Antibody replacements against an EfeO-type cupredoxin-like protein

A loop phenylalanine, flanked by an isoleucine and a cysteine, is the most distinctive residue of this site. The target is an EfeO-type cupredoxin-like domain-containing protein from a Candidatus Bathyarchaeota archaeon, and the binder is an antibody Fv. All structures and effects on binding here come from computation, not experiment.

Target: MRPVGVGNTAVFTVVMADEGANVGFNGSKFQPPPWPVMNVTLGQNVIIHVINNDSVEAHGFQIATYFSQGLGQAGLAPGKCFDVRFTATIAGSFMVTCDIFCVIHQFMLDGVLNVSP

Starting antibody: VH: EVQLQESGPSLVKPSQTLSLTCSVTGDSRTNNFWSWIRKFPGNKLEYMGYIANNGGTLYHPSLKSRISITRDTSKNQHYLQLSSVTTEDTATYYCANLLMEYWGEGTLVTVSA VL: DIVLTQSPATLSVTPGDSVSLSCRASQSIYFLLHWYQQKSHESPRLLIKYATQSASGIPSRFSGSGSGTDFTLSINSVETEDFGMYFCQQIDDFPYTFGGGTKLEIK

Here is the predicted structure of the unmutated complex.
């Protein structure tokens, strides 16, 4: 896993879980929306380490504009990881959501990526 | 604006299958999950279940043996089927997105001999 | 299933009054509660999400408070258009159950 902020790169970790402190995205069950909040500046390279820490269920991950295709209909399988990479070329606020069926889906609708000028 | 509209028969006989269609129009690309809710006489609301755009479903346990929610993404439609209905299934049926920000107009379905 | 108990069942008020509607959960649901308004012959309308956050386009006279098991919808200076049914709903655990409703009616 790369260090956060090395050069012009922002690095985040998003844990998807059905149990424990991280239920939802980084514990979004226990944090009022929006959660998680990922803040970057225009022009930064972004790496998001997405970790499915659920032993049973697959989960989705999607970012409006920057990763709108998501991980596909199967999502990220239990125990697997995936790195989402892009350059933040458009300023604004972008929803971060799970885009497939899961039993905790109600907690995975209100993440945000903010790209400030 | 997202708009939802229910359609289907308003009268169903006991033991038959209740079948409804929800048609979605407008900009709904961030709403990938669709649900059915019903309101019984006496203002009792019940969240029946939902379907994701990838076809996964979650159903109320009391309905699990009788309910089917399906979809046709090319038509922007999703469907409710409830089999073996009784008079206790008489209700106004609504479609909505997963967290009920957008609701259809509702359709009254009466189950009567 | 998580049971939501709303009180009072009926609340009779004069326009201009300020009122509070109660929703009580059978177990902690943290902040995972929504409030809806339903007027006669209309579909439900989301008012408050996540206990305290106003839904889009909702007048500021509507506010929500509470967490855990006890939640309140407040209407500051009731207007004639506010009369109707009010429902709470939890989204902590499926099935996403509703309260029995409070009818707000003109005195």
């Amino acid at each position: 896993m790369r260090p956060v902020g090395v050069g012009n790169t922002a690095v985040f970790t998003v844990v998807m879980a059905d149990e424990g402190a991280n239920v939802g995205f980084n514990g979004s069950k226990f944090q009022p929306p929006p959660w998680p909040v990922m803040n970057v500046t225009l022009g930064q390279n972004v790496i998001i380490h997405v970790i499915n820490n659920d032993s049973v269920e697959a989960h989705g991950f999607q970012i409006a504009t920057y990763f709108s295709q998501g991980l596909g209909q199967a999502g990220l399988a239990p125990g697997k990881c995936f790195d989402v990479r892009f350059t933040a070329t458009i300023a604004g606020s972008f929803m971060v959501t799970c885009d497939i069926f899961c039993v905790i889906h109600q907690f995975m609708l209100d993440g945000v990526l903010n790209v400030s000028p | 604006e997202v708009q939802l509209q229910e359609s289907g028969p308003s009268l169903v006989k006991p033991s038959q299958t209740l079948s409804l269609t929800c048609s979605v129009t407008g900009d709904s690309r961030t709403n990938n999950f669709w649900s059915w809710i019903r309101k019984f006489p006496g203002n009792k609301l019940e969240y029946m279940g939902y379907i994701a755009n990838n076809g996964g479903t979650l159903y109320h346990p009391s309905l699990k043996s009788r309910i089917s929610i399906t979809r046709d993404t090319s038509k922007n439609q999703h469907y409710l089927q409830l089999s073996s209905v009784t008079t206790e299934d008489t209700a106004t049926y609504y479609c909505a997105n997963l967290l009920m920000e957008y609701w259809g107009e509702g359709t009254l379905v009466t189950v009567s001999a | 299933d998580i049971v939501l108990t709303q009180s009072p069942a009926t609340l009779s008020v004069t326009p201009g009054d300020s009122v509070s509607l109660s929703c009580r959960a059978s177990q902690s649901i943290y902040f995972l509660l929504h409030w809806y308004q339903q007027k006669s012959h209309e579909s439900p309308r989301l008012l408050i999400k996540y206990a305290t956050q106003s839904a889009s386009g909702i007048p500021s006279r509507f506010s929500g408070s509470g967490s855990g098991t006890d939640f309140t919808l407040s209407i500051n200076s009731v207007e004639t258009e506010d009369f109707g049914m009010y429902f709470c709903q939890q989204i902590d655990d499926f099935p996403y159950t509703f309260g029995g409703g409070t009818k707000l009616e003109i005195k």

Numbering is sequential along each chain. Antibody residues are marked VH or VL, and unmarked residues belong to the target. Each round makes one replacement in the incumbent, the best design so far, and is judged against it.

1. Q: What does VL F31L do in CDR-L1?

A: It is predicted to bind worse. VL Phe31 lies against Lys29, Phe30, Gln31 and Pro32, whereas the variant cannot be placed reliably. A flat ring probably covers this stretch better than a branched side chain.

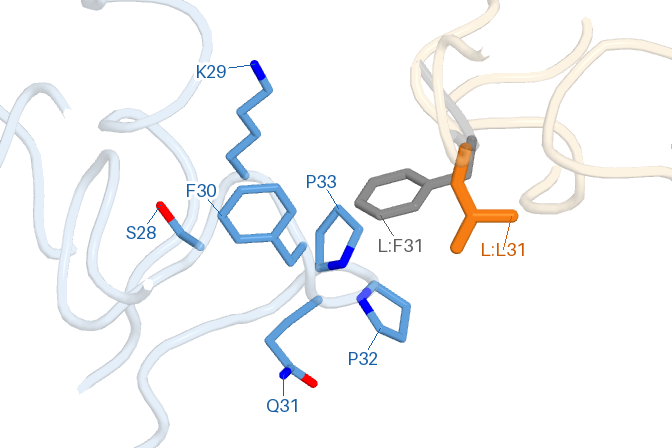
VL F31L near target residues Lys29 to Pro32, with the old side chain gray, the new one orange and the target blue. Only one of the repeated predictions is pictured each time, with dashes for its possible hydrogen bonds; the text counts only contacts that most of the models share.

2. Q: How does VH L98T fare in CDR-H3?

A: Computed binding goes down. VH Leu98 rests on His105, and the threonine model is too uncertain to read. A shorter, more polar side chain may leave the histidine poorly covered.

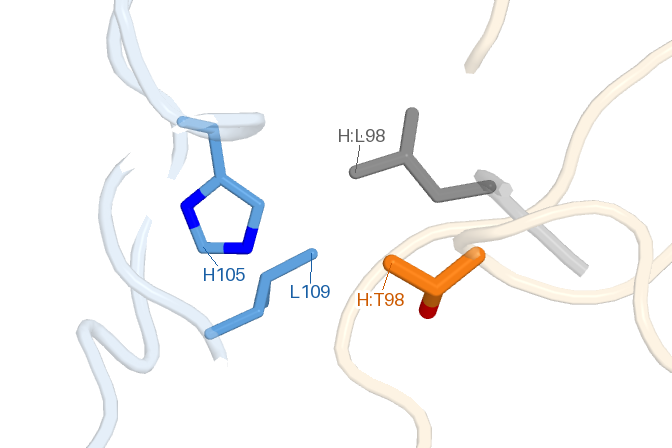
VH L98T near His105 and Leu109, with the variant laid onto the earlier design's pose.

3. Q: What follows from VH A52V in CDR-H2?

A: The design ranks worse. The methyl group of VH Ala52 touches Phe101, and valine yields no dependable arrangement. Its branching may crowd the target's ring.

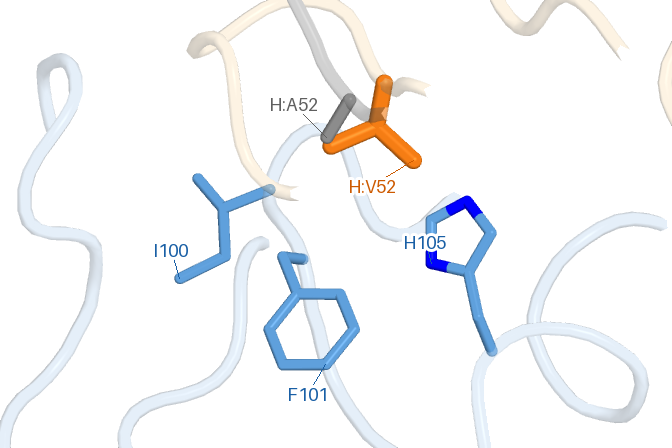
VH A52V near Ile100, Phe101 and His105.

4. Q: What about VL F31N in CDR-L1?

A: It is expected to reduce affinity sharply. The variant's placement is uncertain, but a small polar amide seems a poor substitute for a ring spanning Lys29 to Pro32.

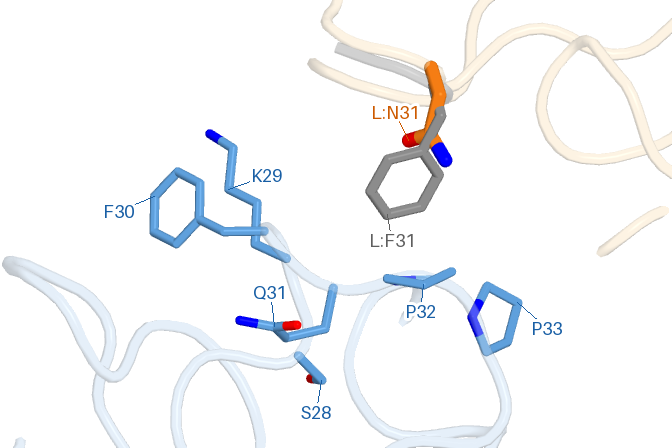
VL F31N near Lys29, Phe30, Gln31 and Pro32.

5. Q: How does the calculation treat VL Y96N in CDR-L3?

A: It is disfavored. VL Tyr96 both hydrogen-bonds to Gln106 and presses against it. Asparagine gives no trustworthy model; it can form hydrogen bonds, but probably lacks the reach.

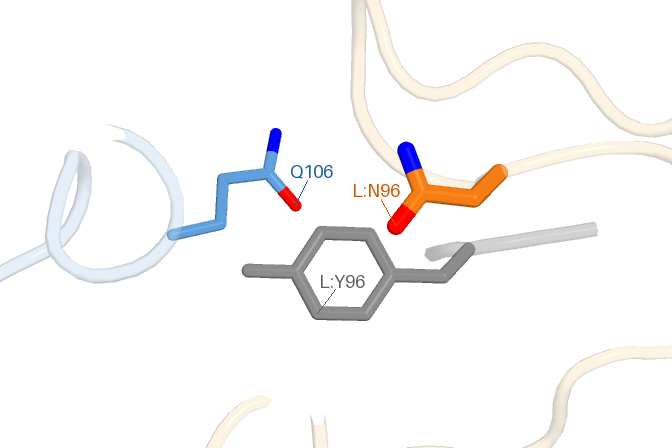
VL Y96N near Gln106.

6. Q: What is the effect of VL Y30L in CDR-L1?

A: Computed binding goes up, and this becomes the incumbent. Leucine sits against Lys29 and Phe30, just as tyrosine does. The unchanged partners do not explain the gain, but suggest that neither ring nor hydroxyl is needed here.

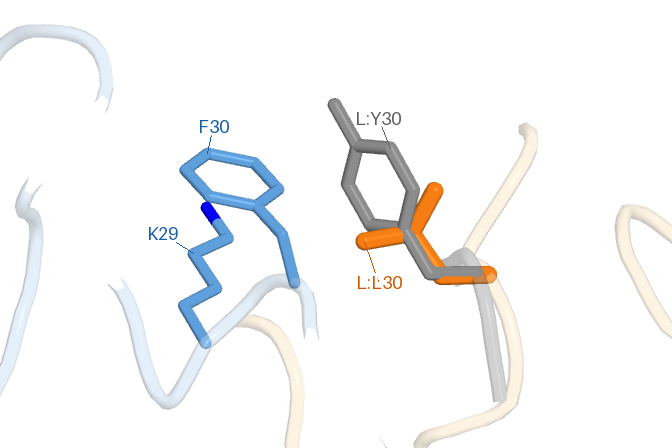
VL Y30L near Lys29 and Phe30.

7. Q: What does VL Y50D do in CDR-L2?

A: It ranks far worse. VL Tyr50 leans on Pro33 and hydrogen-bonds to Asp110. No reliable complex emerges with aspartate, which removes the ring and probably brings a repelling negative charge near Asp110.

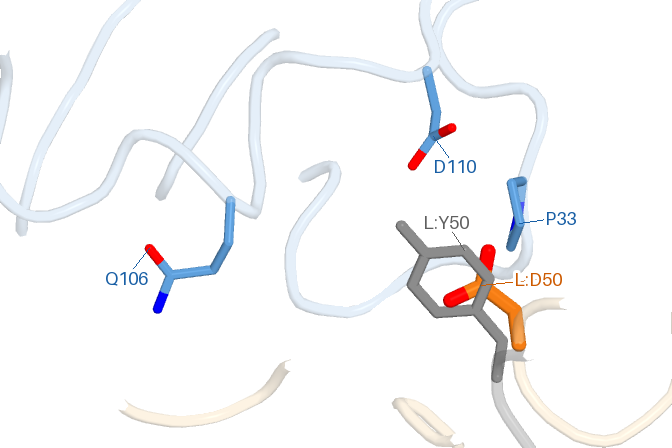
VL Y50D near Pro33, Gln106 and Asp110.

8. Q: How does VL L32M fare in CDR-L1?

A: It is predicted to bind much worse. VL Leu32 nestles against Lys29 and Phe107, while the methionine variant has no dependable placement. Both side chains are hydrophobic, so shape may matter, but the contacts leave so large a drop unexplained.

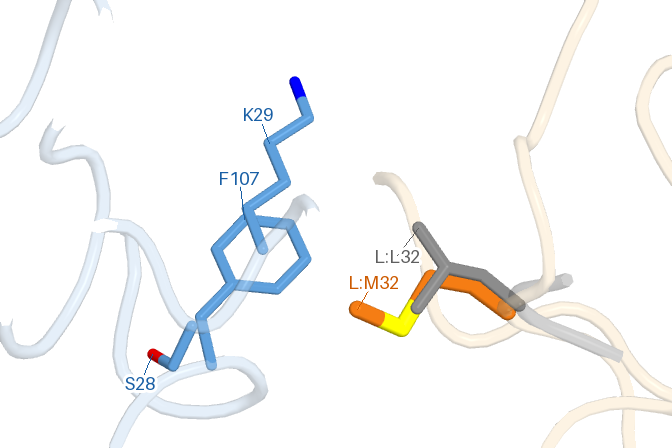
VL L32M near Ser28, Lys29 and Phe107.

9. Q: What follows from VH G56P in CDR-H2?

A: The calculation disfavors it. VH Gly56 only grazes Phe101, and the proline model is uncertain. Proline restricts the backbone, so it may distort the loop that meets Phe101.

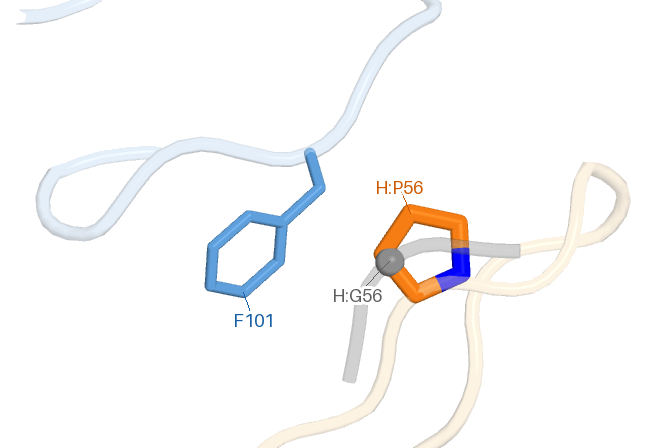
VH G56P near Phe101.

10. Q: What does VL F31L do now that VL Leu30 is its neighbor?

A: Computed binding falls steeply. The ring that covers Lys29 to Pro32 is again removed, and again the variant cannot be placed with confidence. Both backgrounds point to a preference for the aromatic side chain.

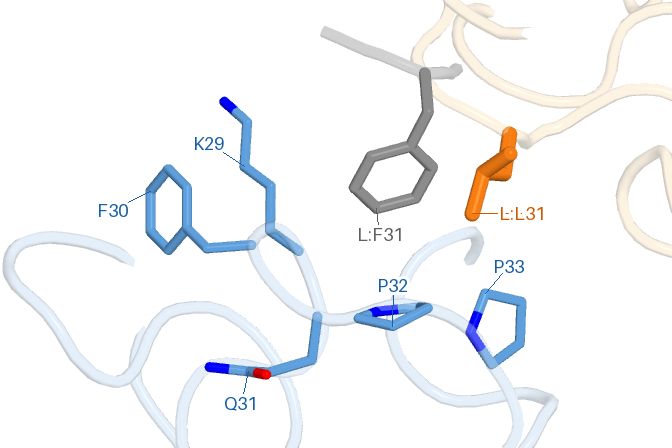
VL F31L near Lys29, Phe30, Gln31 and Pro32.

11. Q: What is the effect of VH L99R in CDR-H3?

A: It is expected to enhance affinity, and is carried forward. Leucine simply touches Leu109. Arginine reaches Met95, hydrogen-bonds to the Leu109 backbone and forms a salt bridge with Asp110. These gains apparently outweigh the loss of contact between VH Phe33 and Phe101, and between VL Leu32 and Lys29.

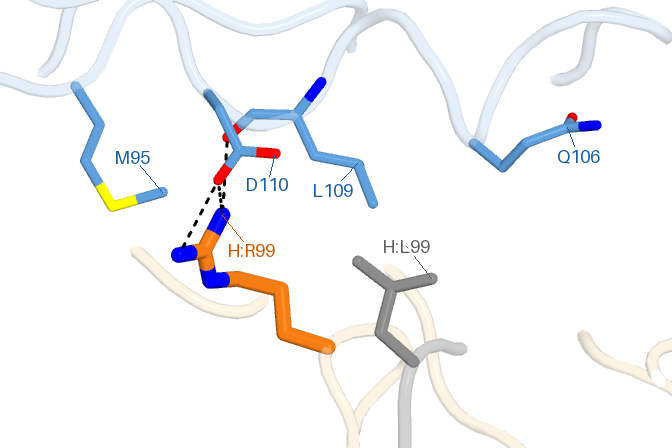
VH L99R near Met95, Leu109 and Asp110.

12. Q: How does VH R29T fare in CDR-H1?

A: It ranks about the same, so the incumbent stays. VH Arg29 merely brushes Gln69, and threonine makes no lasting contact. This peripheral position seems to contribute little.

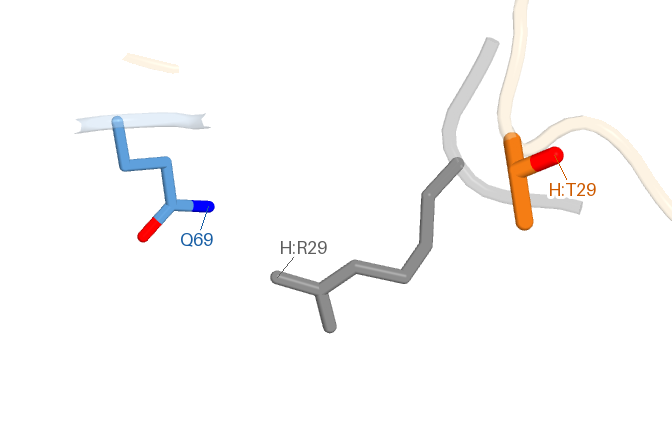
VH R29T near Gln69.

13. Q: What does VH L98F do in CDR-H3?

A: It is predicted to bind far better and becomes the incumbent. VH Leu98 by now touches His105 and Leu109. Phenylalanine keeps both and adds Gln106, while VH Phe33 regains Phe101. Together with the threonine result, this suggests a space that rewards hydrophobic bulk.

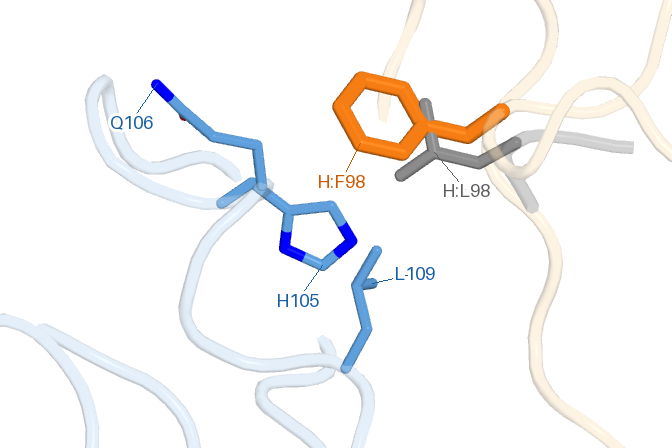
VH L98F near His105, Gln106 and Leu109.

14. Q: What follows from VH Y50R in CDR-H2?

A: Computed binding drops sharply. Arginine keeps tyrosine's hydrogen bond to the Cys102 backbone but gives up its packing against Phe101. VH Leu58 also loses Phe101, and VH Asn32 touches Asp99 in place of VH Phe33. The hydrogen bond alone appears insufficient without the ring.

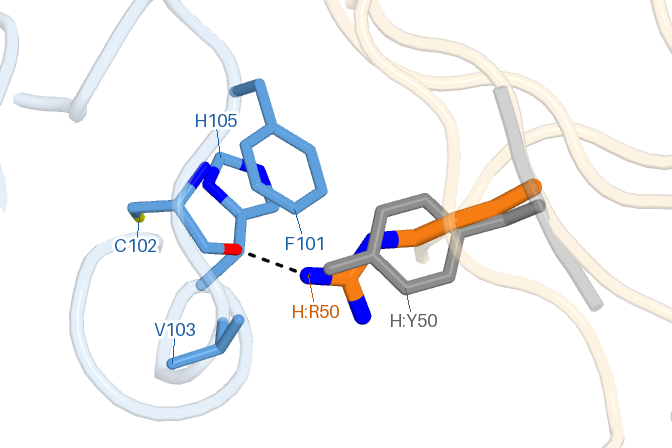
VH Y50R near Phe101, Cys102, Val103 and His105.

15. Q: How does the calculation treat VH A52L in CDR-H2?

A: It is strongly disfavored. Leucine extends alanine's contact with Phe101 to Ile100 and His105, but VH Phe33 loses Asp99, Ile100 and Phe101. As with valine, the likely problem is crowding: a residue can gain contacts while displacing a more useful neighbor.

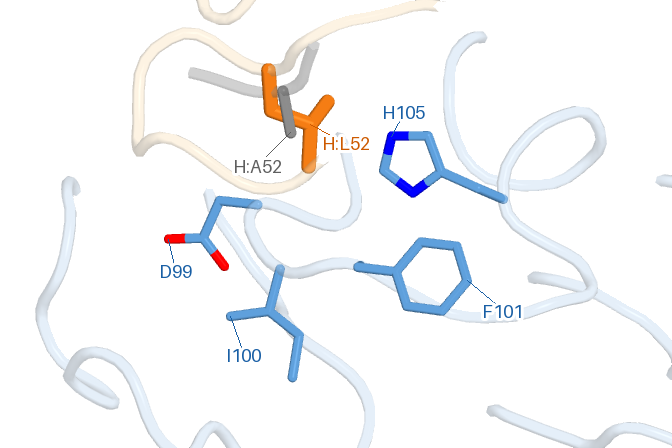
VH A52L near Asp99, Ile100, Phe101 and His105, with the old binder laid onto the new pose.

16. Q: What is the effect of VH L58N in CDR-H2?

A: Computed binding is essentially unchanged, and the incumbent stands. Asparagine lies against Phe101 as leucine does, suggesting that this position tolerates a polar side chain of similar size.

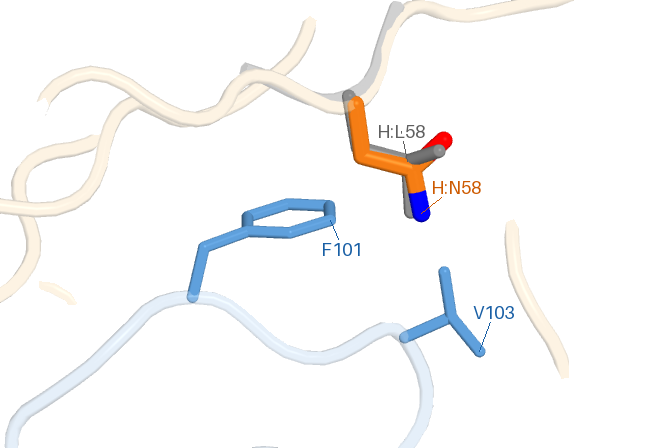
VH L58N near Phe101 and Val103.

17. Q: How does VL Y96V fare in CDR-L3?

A: It is expected to reduce affinity. Valine keeps neither of tyrosine's interactions with Gln106. The backbone hydrogen bond from VL Asp92 to Gln106 also goes, as do VH Asn54's bond to the Phe101 backbone and VL Leu30's contact with Lys29. Like asparagine, valine is probably too short.

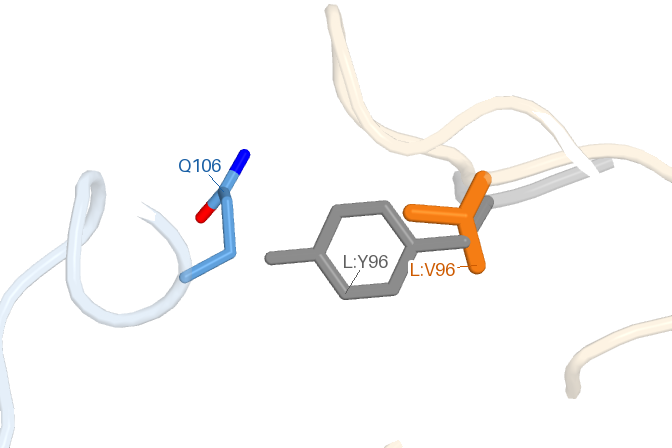
VL Y96V near Gln106.

The best design overall carries VL Y30L, VH L99R and VH L98F. It is predicted to bind far better than the start, with a confidently modelled interface.

Final antibody: VH: EVQLQESGPSLVKPSQTLSLTCSVTGDSRTNNFWSWIRKFPGNKLEYMGYIANNGGTLYHPSLKSRISITRDTSKNQHYLQLSSVTTEDTATYYCANFRMEYWGEGTLVTVSA VL: DIVLTQSPATLSVTPGDSVSLSCRASQSILFLLHWYQQKSHESPRLLIKYATQSASGIPSRFSGSGSGTDFTLSINSVETEDFGMYFCQQIDDFPYTFGGGTKLEIK

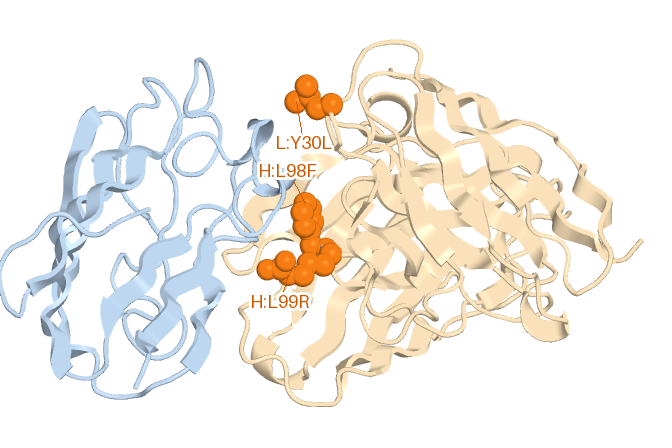
The final complex, with the target pale blue, the binder pale orange and the side chains that differ from the start as orange spheres.

What does this target want from a binder? Around Phe101, the predictions favor an aromatic ring at VH Tyr50, a small VH Ala52 that leaves room for VH Phe33, and glycine over proline at VH position 56. Against His105, Gln106 and Leu109 they favor the large hydrophobic VH Phe98. Gln106 is also held by VL Tyr96 and the backbones of VL Ile91 and VL Asp92, while Asp110 suits the positive VH Arg99 and the hydrogen-bonding VL Tyr50. Along Lys29 to Pro32, the preferred arrangement is the ring of VL Phe31 between VL Leu30 and VL Leu32. VH positions 29 and 58 appear more forgiving.

The calculations argue against extra bulk at VH position 52, a small polar residue at VH position 98, methionine at VL position 32, negative charge facing Asp110, and giving up the rings of VH Tyr50, VL Phe31, VL Tyr50 or VL Tyr96.